The target is an ATP-binding protein from the Bacteroidota/Chlorobiota group. Its binding site spans several helices and adjoining loops, mixing hydrophobic side chains with charged ones.

Target sequence: MANQQTYKSTLTIPSQTERLNDVREFVSELARTHGFIEDDINKITIAVDEACTNIIKHGYAYAPDKNITIDIVRKGNDFEIIISDNGKQFDANAIQSPDMKDYFAHYRRGGLGVYLMKRIMDKVEFNLHSDKNVLRMIKTLH

Starting design, a helical minibinder of 66 residues: MTTKEKLEKIQKETREATTRKELRNLFDNFLVTQAEYIKFEDNGALDGLIFETISVLKDKYDELYS

Here is the predicted structure of the unmutated complex.
Amino acid sequence: MANQQTYKSTLTIPSQTERLNDVREFVSELARTHGFIEDDINKITIAVDEACTNIIKHGYAYAPDKNITIDIVRKGNDFEIIISDNGKQFDANAIQSPDMKDYFAHYRRGGLGVYLMKRIMDKVEFNLHSDKNVLRMIKTLH
Amino acid sequence: MTTKEKLEKIQKETREATTRKELRNLFDNFLVTQAEYIKFEDNGALDGLIFETISVLKDKYDELYS
């Protein structure tokens, strides 16, 4: 059996952008409890916001009656965020890092969500389980 | 560091950068900083500084990748 204490917390929200503040508070308080400094808490919050916004916009096409589940699992120094949805499935090959040349030619203020997640988090994994999308993000305290 | 201070630091370091690797890292830091601005401060006050920072990054890109 593991010798480490594991803490799991769960929040489920409807797929509505006005509920993202609840998600931010949920994640930020748990990240603070885990021991992250405020700058890292802000970055973690951005990664979660980008994930949830992507699900609302692209996964559910702004349908407001769908669910997003956020699980936070804390074990040792690891802060794991698991986000589950039943929206449109992601094609992992369609996810691209931003190219500098393209960015300067076609400047966009947003829409970099997956890249920001990968820049901020130590691990980002997308998994498809039948009809369920599962995103795992891990940031480790150093 | 405030968002303004982060953008000013990125500009200074970009002007001093001499390698493509340095520029890539500064660009990535800018993307995160812009996301912070949009998420937490999107009041228009730093829009000019954002555009300045993009211009500085682009000028260095043109220098190092030409």

All structures and binding effects here are computed rather than measured, so they may be mistaken. Each trial mutates the reference, the best design so far, and its mutations carry forward only if predicted binding improves.

## Trial 1: Gln34Leu

Would the Gln34Leu variant outcompete the reference for the target?

Prediction: No, plausibly it would lose. Gln34, in the binder's second helix, hydrogen-bonds to target Tyr103 and Tyr107. Leucine cannot make these bonds, which may explain the loss, though the variant cannot be placed reliably on the target.

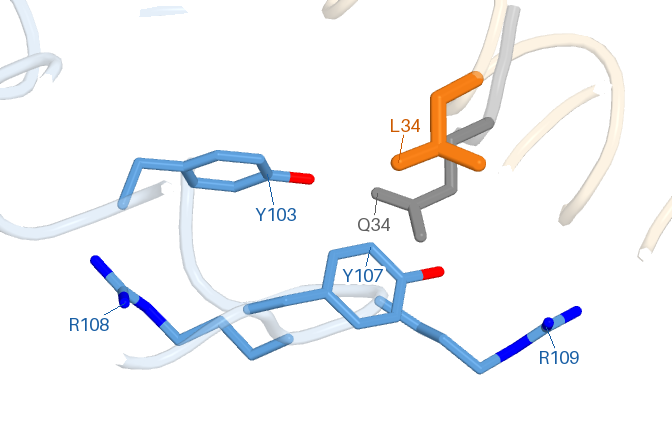
Gln34Leu beside target Tyr103, Tyr107, Arg108 and Arg109, with the old side chain gray, the new one orange and target residues blue. In every panel, a dashed line is a polar contact in that particular model; some don't hold up in repeat predictions, and the text doesn't count them.

## Trial 2: Thr3Ala and Lys39Leu

Say we engineer Thr3Ala and Lys39Leu into the binder. Gain, loss, or no real change in binding?

Prediction: Gain, and both mutations carry forward. Position 3, in the first helix, makes no lasting target contact either way. Lys39, in the second, forms a salt bridge with target Asp49 but sits near the like charge of target Arg24. Leucine rests against both and target Ile46, probably trading repulsion for nonpolar contact, though this trial cannot separate the mutations.

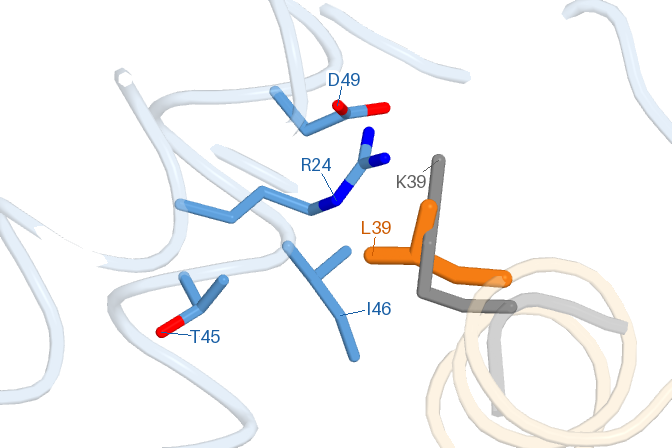
Lys39Leu with target Arg24, Thr45, Ile46 and Asp49.

## Trial 3: Lys58Val

What does Lys58Val do to affinity for the target?

Prediction: Lowers it. Both residues touch target Phe104 from the binder's third helix. Binder Ile54 loses its contact with that ring, which may outweigh new bonds from binder Gln34 and Asp47 to target Tyr107 and Arg109, respectively.

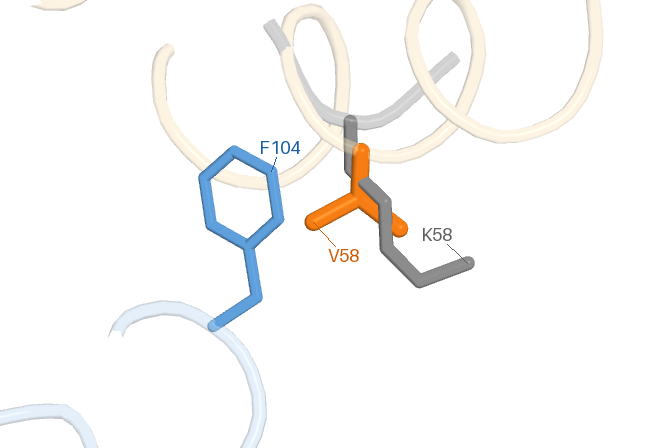
Lys58Val beside target Phe104.

## Trial 4: Lys58Tyr

Which direction does binding move with Lys58Tyr?

Prediction: Sharply downward. Tyrosine lies against target Phe104, as lysine does, so the contacts leave this large loss unexplained.

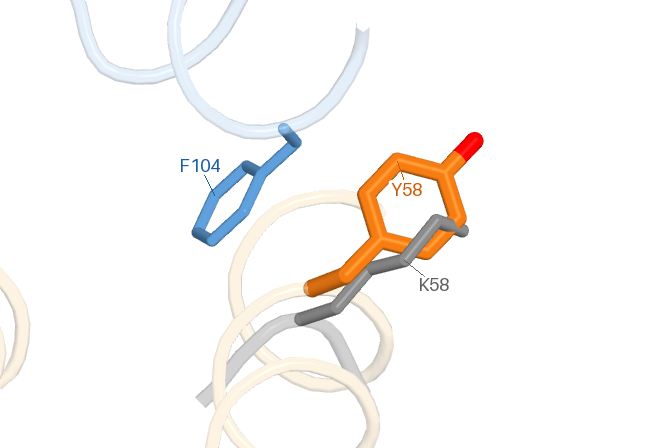
Lys58Tyr beside target Phe104.

## Trial 5: Leu31Phe

Would the Leu31Phe variant outcompete the reference?

Prediction: No, plausibly it would lose badly. Leu31, in the binder's second helix, nestles among target Pro98, Tyr103, Leu112 and Tyr115. A larger, rigid ring may not fit there, although the variant's placement is too uncertain to tell.

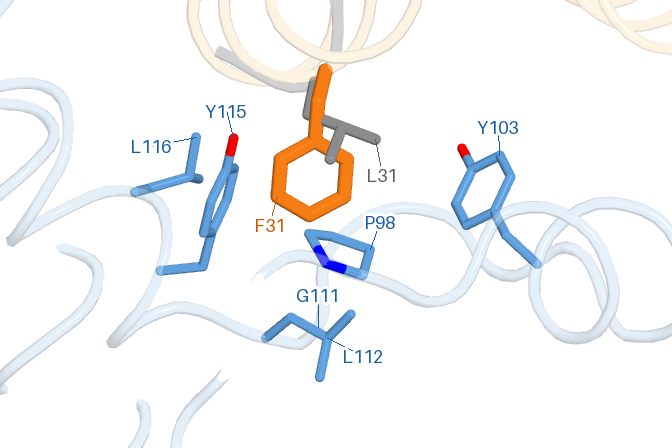
Leu31Phe among target Pro98, Tyr103, Leu112 and Tyr115.

## Trial 6: Tyr61Glu

Say we introduce Tyr61Glu. Gain, loss, or no real change?

Prediction: A large loss. Tyr61, in the binder's third helix, lies against target Met100, Lys101 and Phe104. Glutamate gives up the Lys101 contact, and its charge probably suits the two hydrophobic neighbors poorly. A hydrogen bond gained between binder Gln34 and target Tyr107 does not compensate.

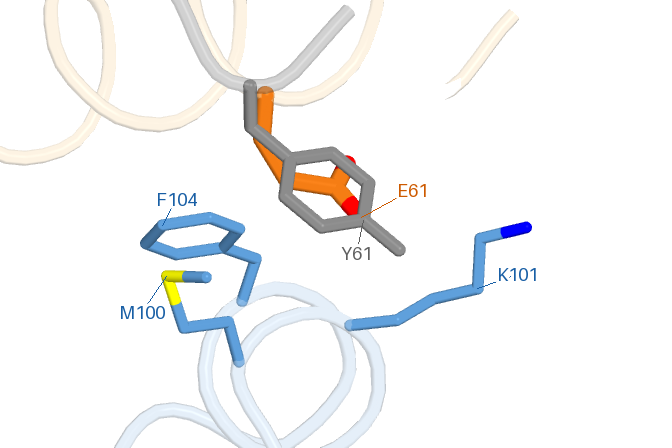
Tyr61Glu with target Met100, Lys101 and Phe104.

## Trial 7: Gln34Lys

What does Gln34Lys do to affinity?

Prediction: Raises it, and Lys34 joins the reference. Glutamine's hydrogen bond to target Tyr103 gives way to bonds with the backbone of target Arg108 and Arg109. Lysine's long reach and charged tip plausibly suit this loop's carbonyl oxygens, an option leucine lacks.

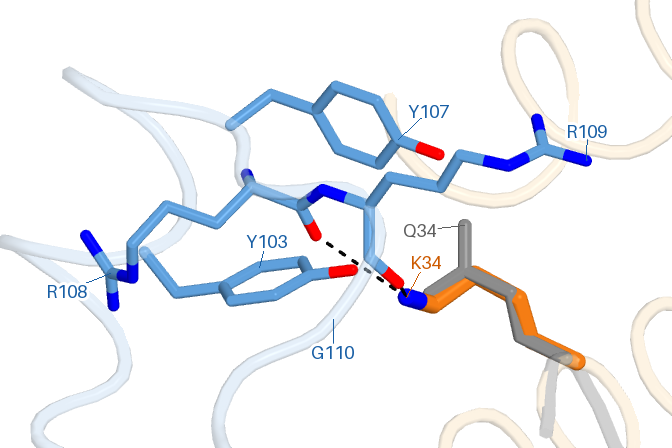
Gln34Lys with target Tyr103, Tyr107, Arg108 and Arg109.

## Trial 8: Tyr61Glu

With Lys34 in place, which direction does binding move with Tyr61Glu?

Prediction: Steeply downward again. No dependable bound arrangement emerges this time. Removing the ring that meets target Met100, Lys101 and Phe104 remains the likely cause.

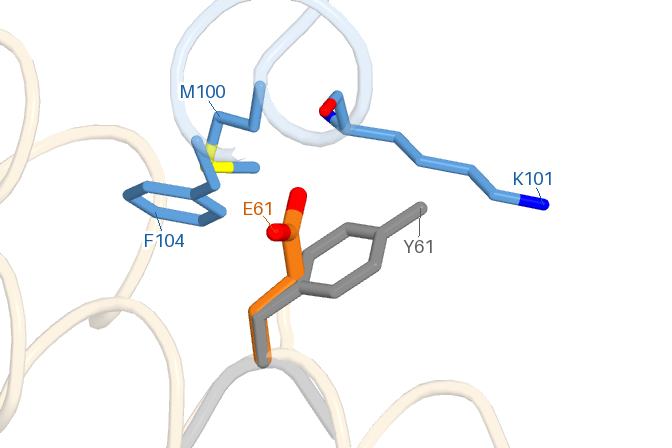
Tyr61Glu, with the variant laid onto the earlier design's pose, beside target Met100, Lys101 and Phe104.

## Trial 9: Phe51Met and Tyr61Gln

Would a variant with Phe51Met and Tyr61Gln outcompete the reference?

Prediction: No, plausibly it would lose. Both third-helix positions keep their partners: target Tyr107 for Met51, and target Met100, Lys101 and Phe104 for Gln61. Binder Asn29 loses its hydrogen bond to target Arg119. Flexible chains may pack less well than rings, but neither mutation can be blamed alone.

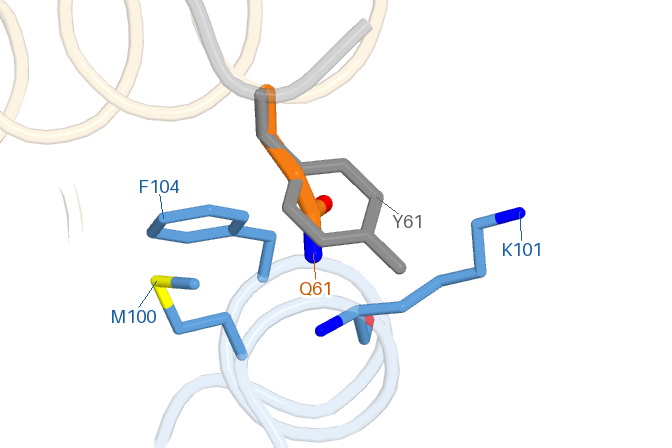
Tyr61Gln with target Met100, Lys101 and Phe104.

## Trial 10: Leu23Val and Lys58Met

Say we build in Leu23Val and Lys58Met. Gain, loss, or no real change?

Prediction: A large loss. In the reference, second-helix Leu23 touches target Met100, and Lys58 touches target Phe104. The variant's modelled complex is unreliable, so the cause and each mutation's share remain unclear.

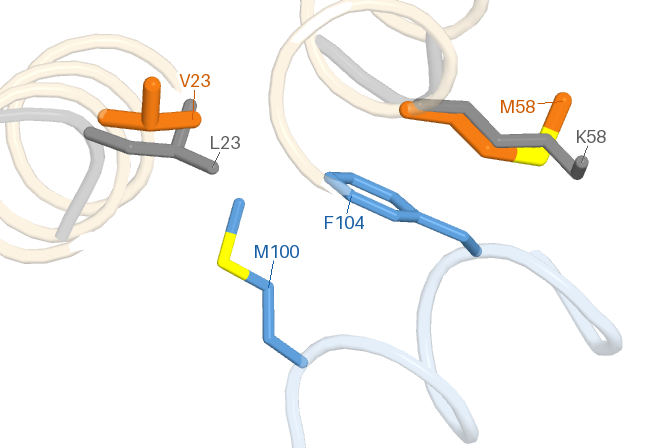
Leu23Val and Lys58Met with target Met100 and Phe104.

## Trial 11: Arg24Phe

What does the binder mutation Arg24Phe do to affinity?

Prediction: Lowers it. This second-helix arginine hydrogen-bonds to the backbone of target Pro98 and leans on target Met100. Phenylalanine keeps only the latter contact, suggesting the bond matters. Binder Phe27 now reaches target Pro98, but binder Asn25 and Phe51 lose target Arg119 and Tyr107, respectively.

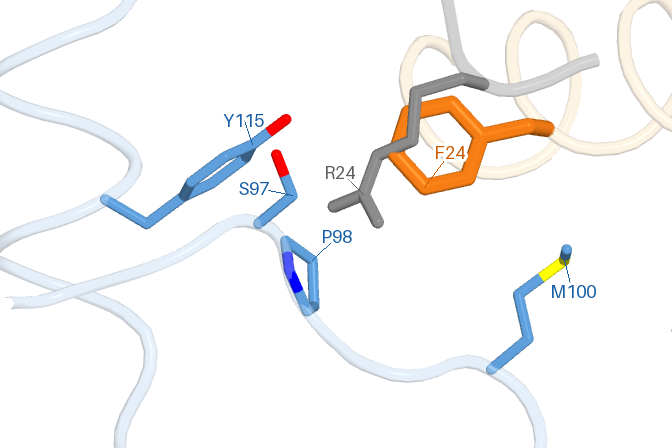
Arg24Phe with target Ser97, Pro98, Met100 and Tyr115.

## Trial 12: Tyr61Lys

Which way does binding move with Tyr61Lys?

Prediction: Far downward. Of tyrosine's target partners, lysine keeps Phe104 and loses Met100 and Lys101. Binder Arg24 and Asp28 gain hydrogen bonds to target Tyr103, while binder Phe30, Lys34 and Glu36 shed contacts. Neither charge appears to substitute for the ring.

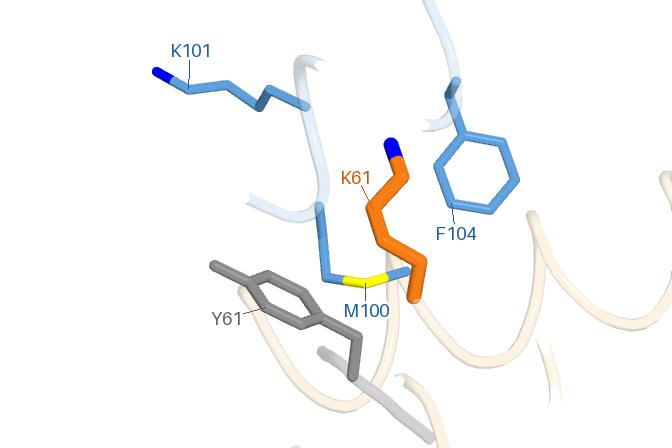
Tyr61Lys with target Met100, Lys101 and Phe104.

## Trial 13: Leu39Lys

Would the Leu39Lys variant outcompete the reference?

Prediction: No, plausibly it would fall behind. Leucine contacts target Arg24, Thr45, Ile46 and Asp49. Lysine restores the Asp49 salt bridge, but loses Thr45 and Ile46 and returns positive charge beside target Arg24. Because binder Ala3 stays, this reversal isolates a predicted benefit of Leu39.

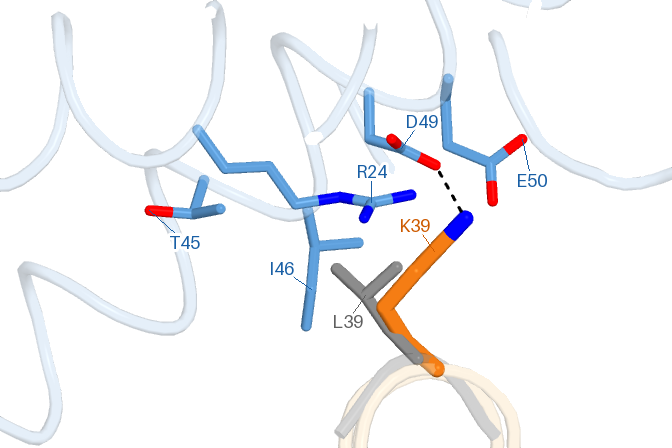
Leu39Lys with target Arg24, Thr45, Ile46 and Asp49.

## Trial 14: Phe27Asp

Say we engineer in Phe27Asp. Gain, loss, or no real change?

Prediction: A large loss. Phe27, in the binder's second helix, sits against target Met100, Tyr103 and Phe104. The variant docks differently, with Asp27 forming a salt bridge to target Lys57. The hydrophobic patch probably disfavors a buried charge.

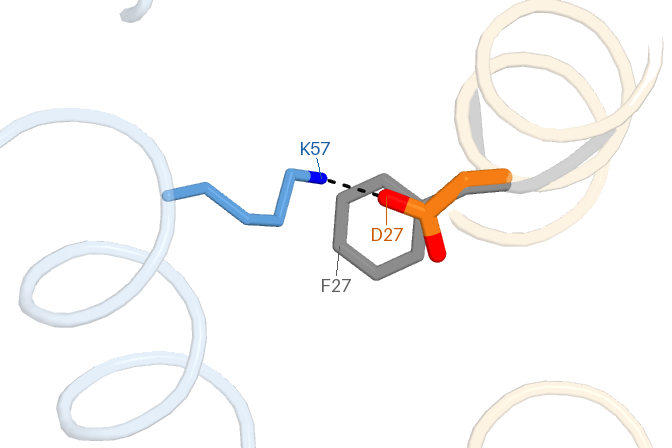
Phe27Asp beside target Lys57, with the old binder laid onto the new pose.

## Trial 15: Arg24Ser

What does the binder mutation Arg24Ser do to affinity?

Prediction: Lowers it greatly. Serine loses the bond to target Pro98 and only grazes target Met100. As with Arg24Phe, binder Phe27 gains target Pro98 and binder Asn25 loses target Arg119. Sacrificing packing as well as the backbone bond may explain the steeper fall.

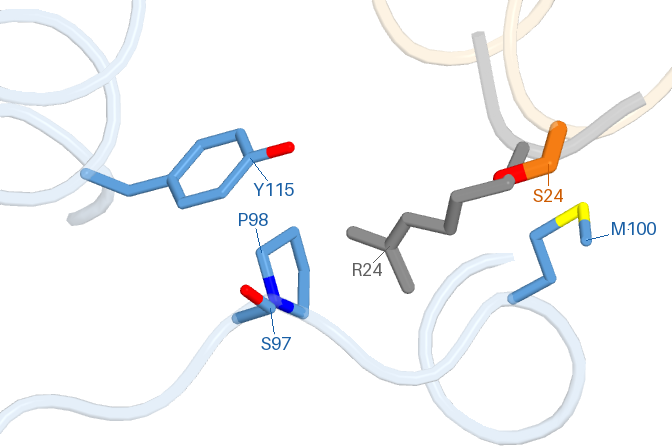
Arg24Ser with target Ser97, Pro98, Met100 and Tyr115.

## Trial 16: Leu39Tyr

Which direction does binding move with Leu39Tyr?

Prediction: Downward. Tyrosine retains leucine's partners and adds a hydrogen bond to target Arg24, so the contacts do not explain the decline. Its bulk may simply fit less comfortably.

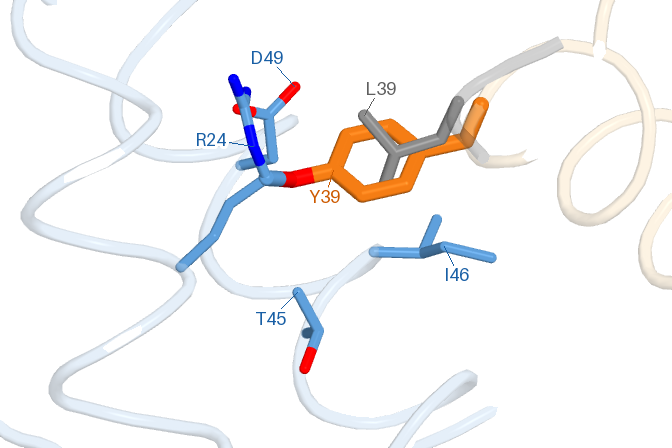
Leu39Tyr with target Arg24, Thr45, Ile46 and Asp49.

## Trial 17: Leu31Phe

With Lys34 present, would the Leu31Phe variant outcompete the reference?

Prediction: No, plausibly it would again lose by a wide margin. The ring keeps target Tyr103 and Tyr115 but exchanges Leu112 for Pro98, which binder Phe27 also reaches. Binder Lys34 loses its bond to target Arg109, and binder Phe51 leaves target Tyr107, suggesting that the extra bulk disturbs the surrounding fit.

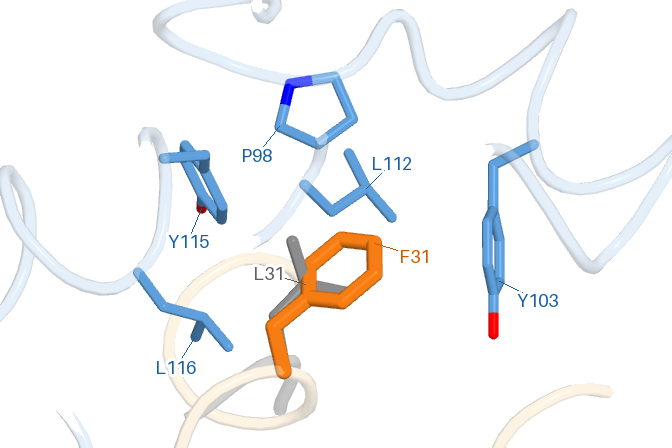
Leu31Phe among target Pro98, Tyr103, Leu112 and Tyr115.

## Trial 18: Phe51Leu

Say we introduce Phe51Leu. Gain, loss, or no real change?

Prediction: Gain, and Leu51 is kept. Phenylalanine rests on target Tyr107, whereas leucine only brushes it. The contacts do not account for the improvement, though a smaller side chain might let its neighbors settle better.

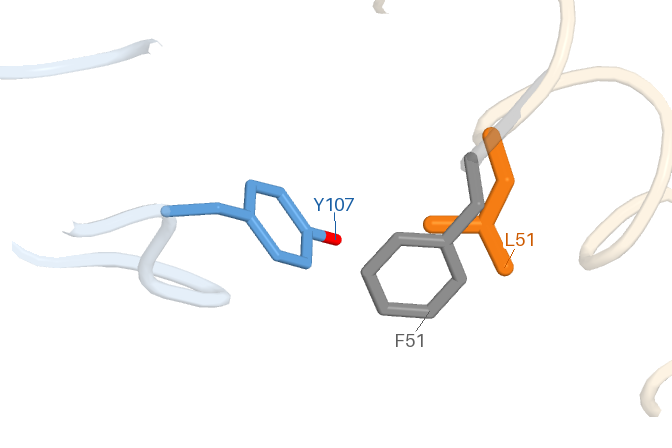
Phe51Leu beside target Tyr107.

## What does this target want from a binder?

The best design carries Thr3Ala, Gln34Lys, Lys39Leu and Phe51Leu. It is predicted to bind far better than the start, with a confidently modelled interface.

Final sequence: MTAKEKLEKIQKETREATTRKELRNLFDNFLVTKAEYILFEDNGALDGLILETISVLKDKYDELYS

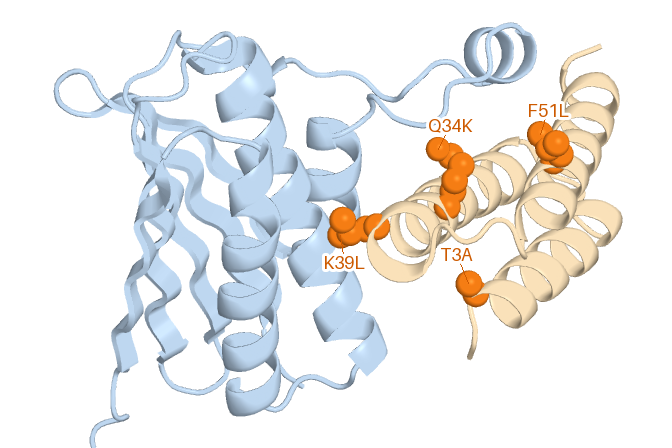
The final complex, with the target pale blue, the binder pale orange and side chains that differ from the start as orange spheres.

The binder's second and third helices carry most of the interface. The predictions favor aromatic rings at binder positions 27 and 61, against the patch around target Met100 and Phe104. They favor leucine at 31, beside target Leu112 and Tyr115, at 39, beside target Ile46, and at 51, near target Tyr107.

Long hydrogen-bond donors are preferred where target backbone is within reach: binder Arg24 for target Pro98, and binder Lys34 for target Arg109. Lysine is also preferred at binder position 58, for unclear reasons, while Ala3 has no demonstrated benefit of its own.

On the binder, the predictions argue against aspartate at 27, either charge at 61, bulky rings at 31 or 39, and a lysine at 39 facing target Arg24, even when it brings a salt bridge.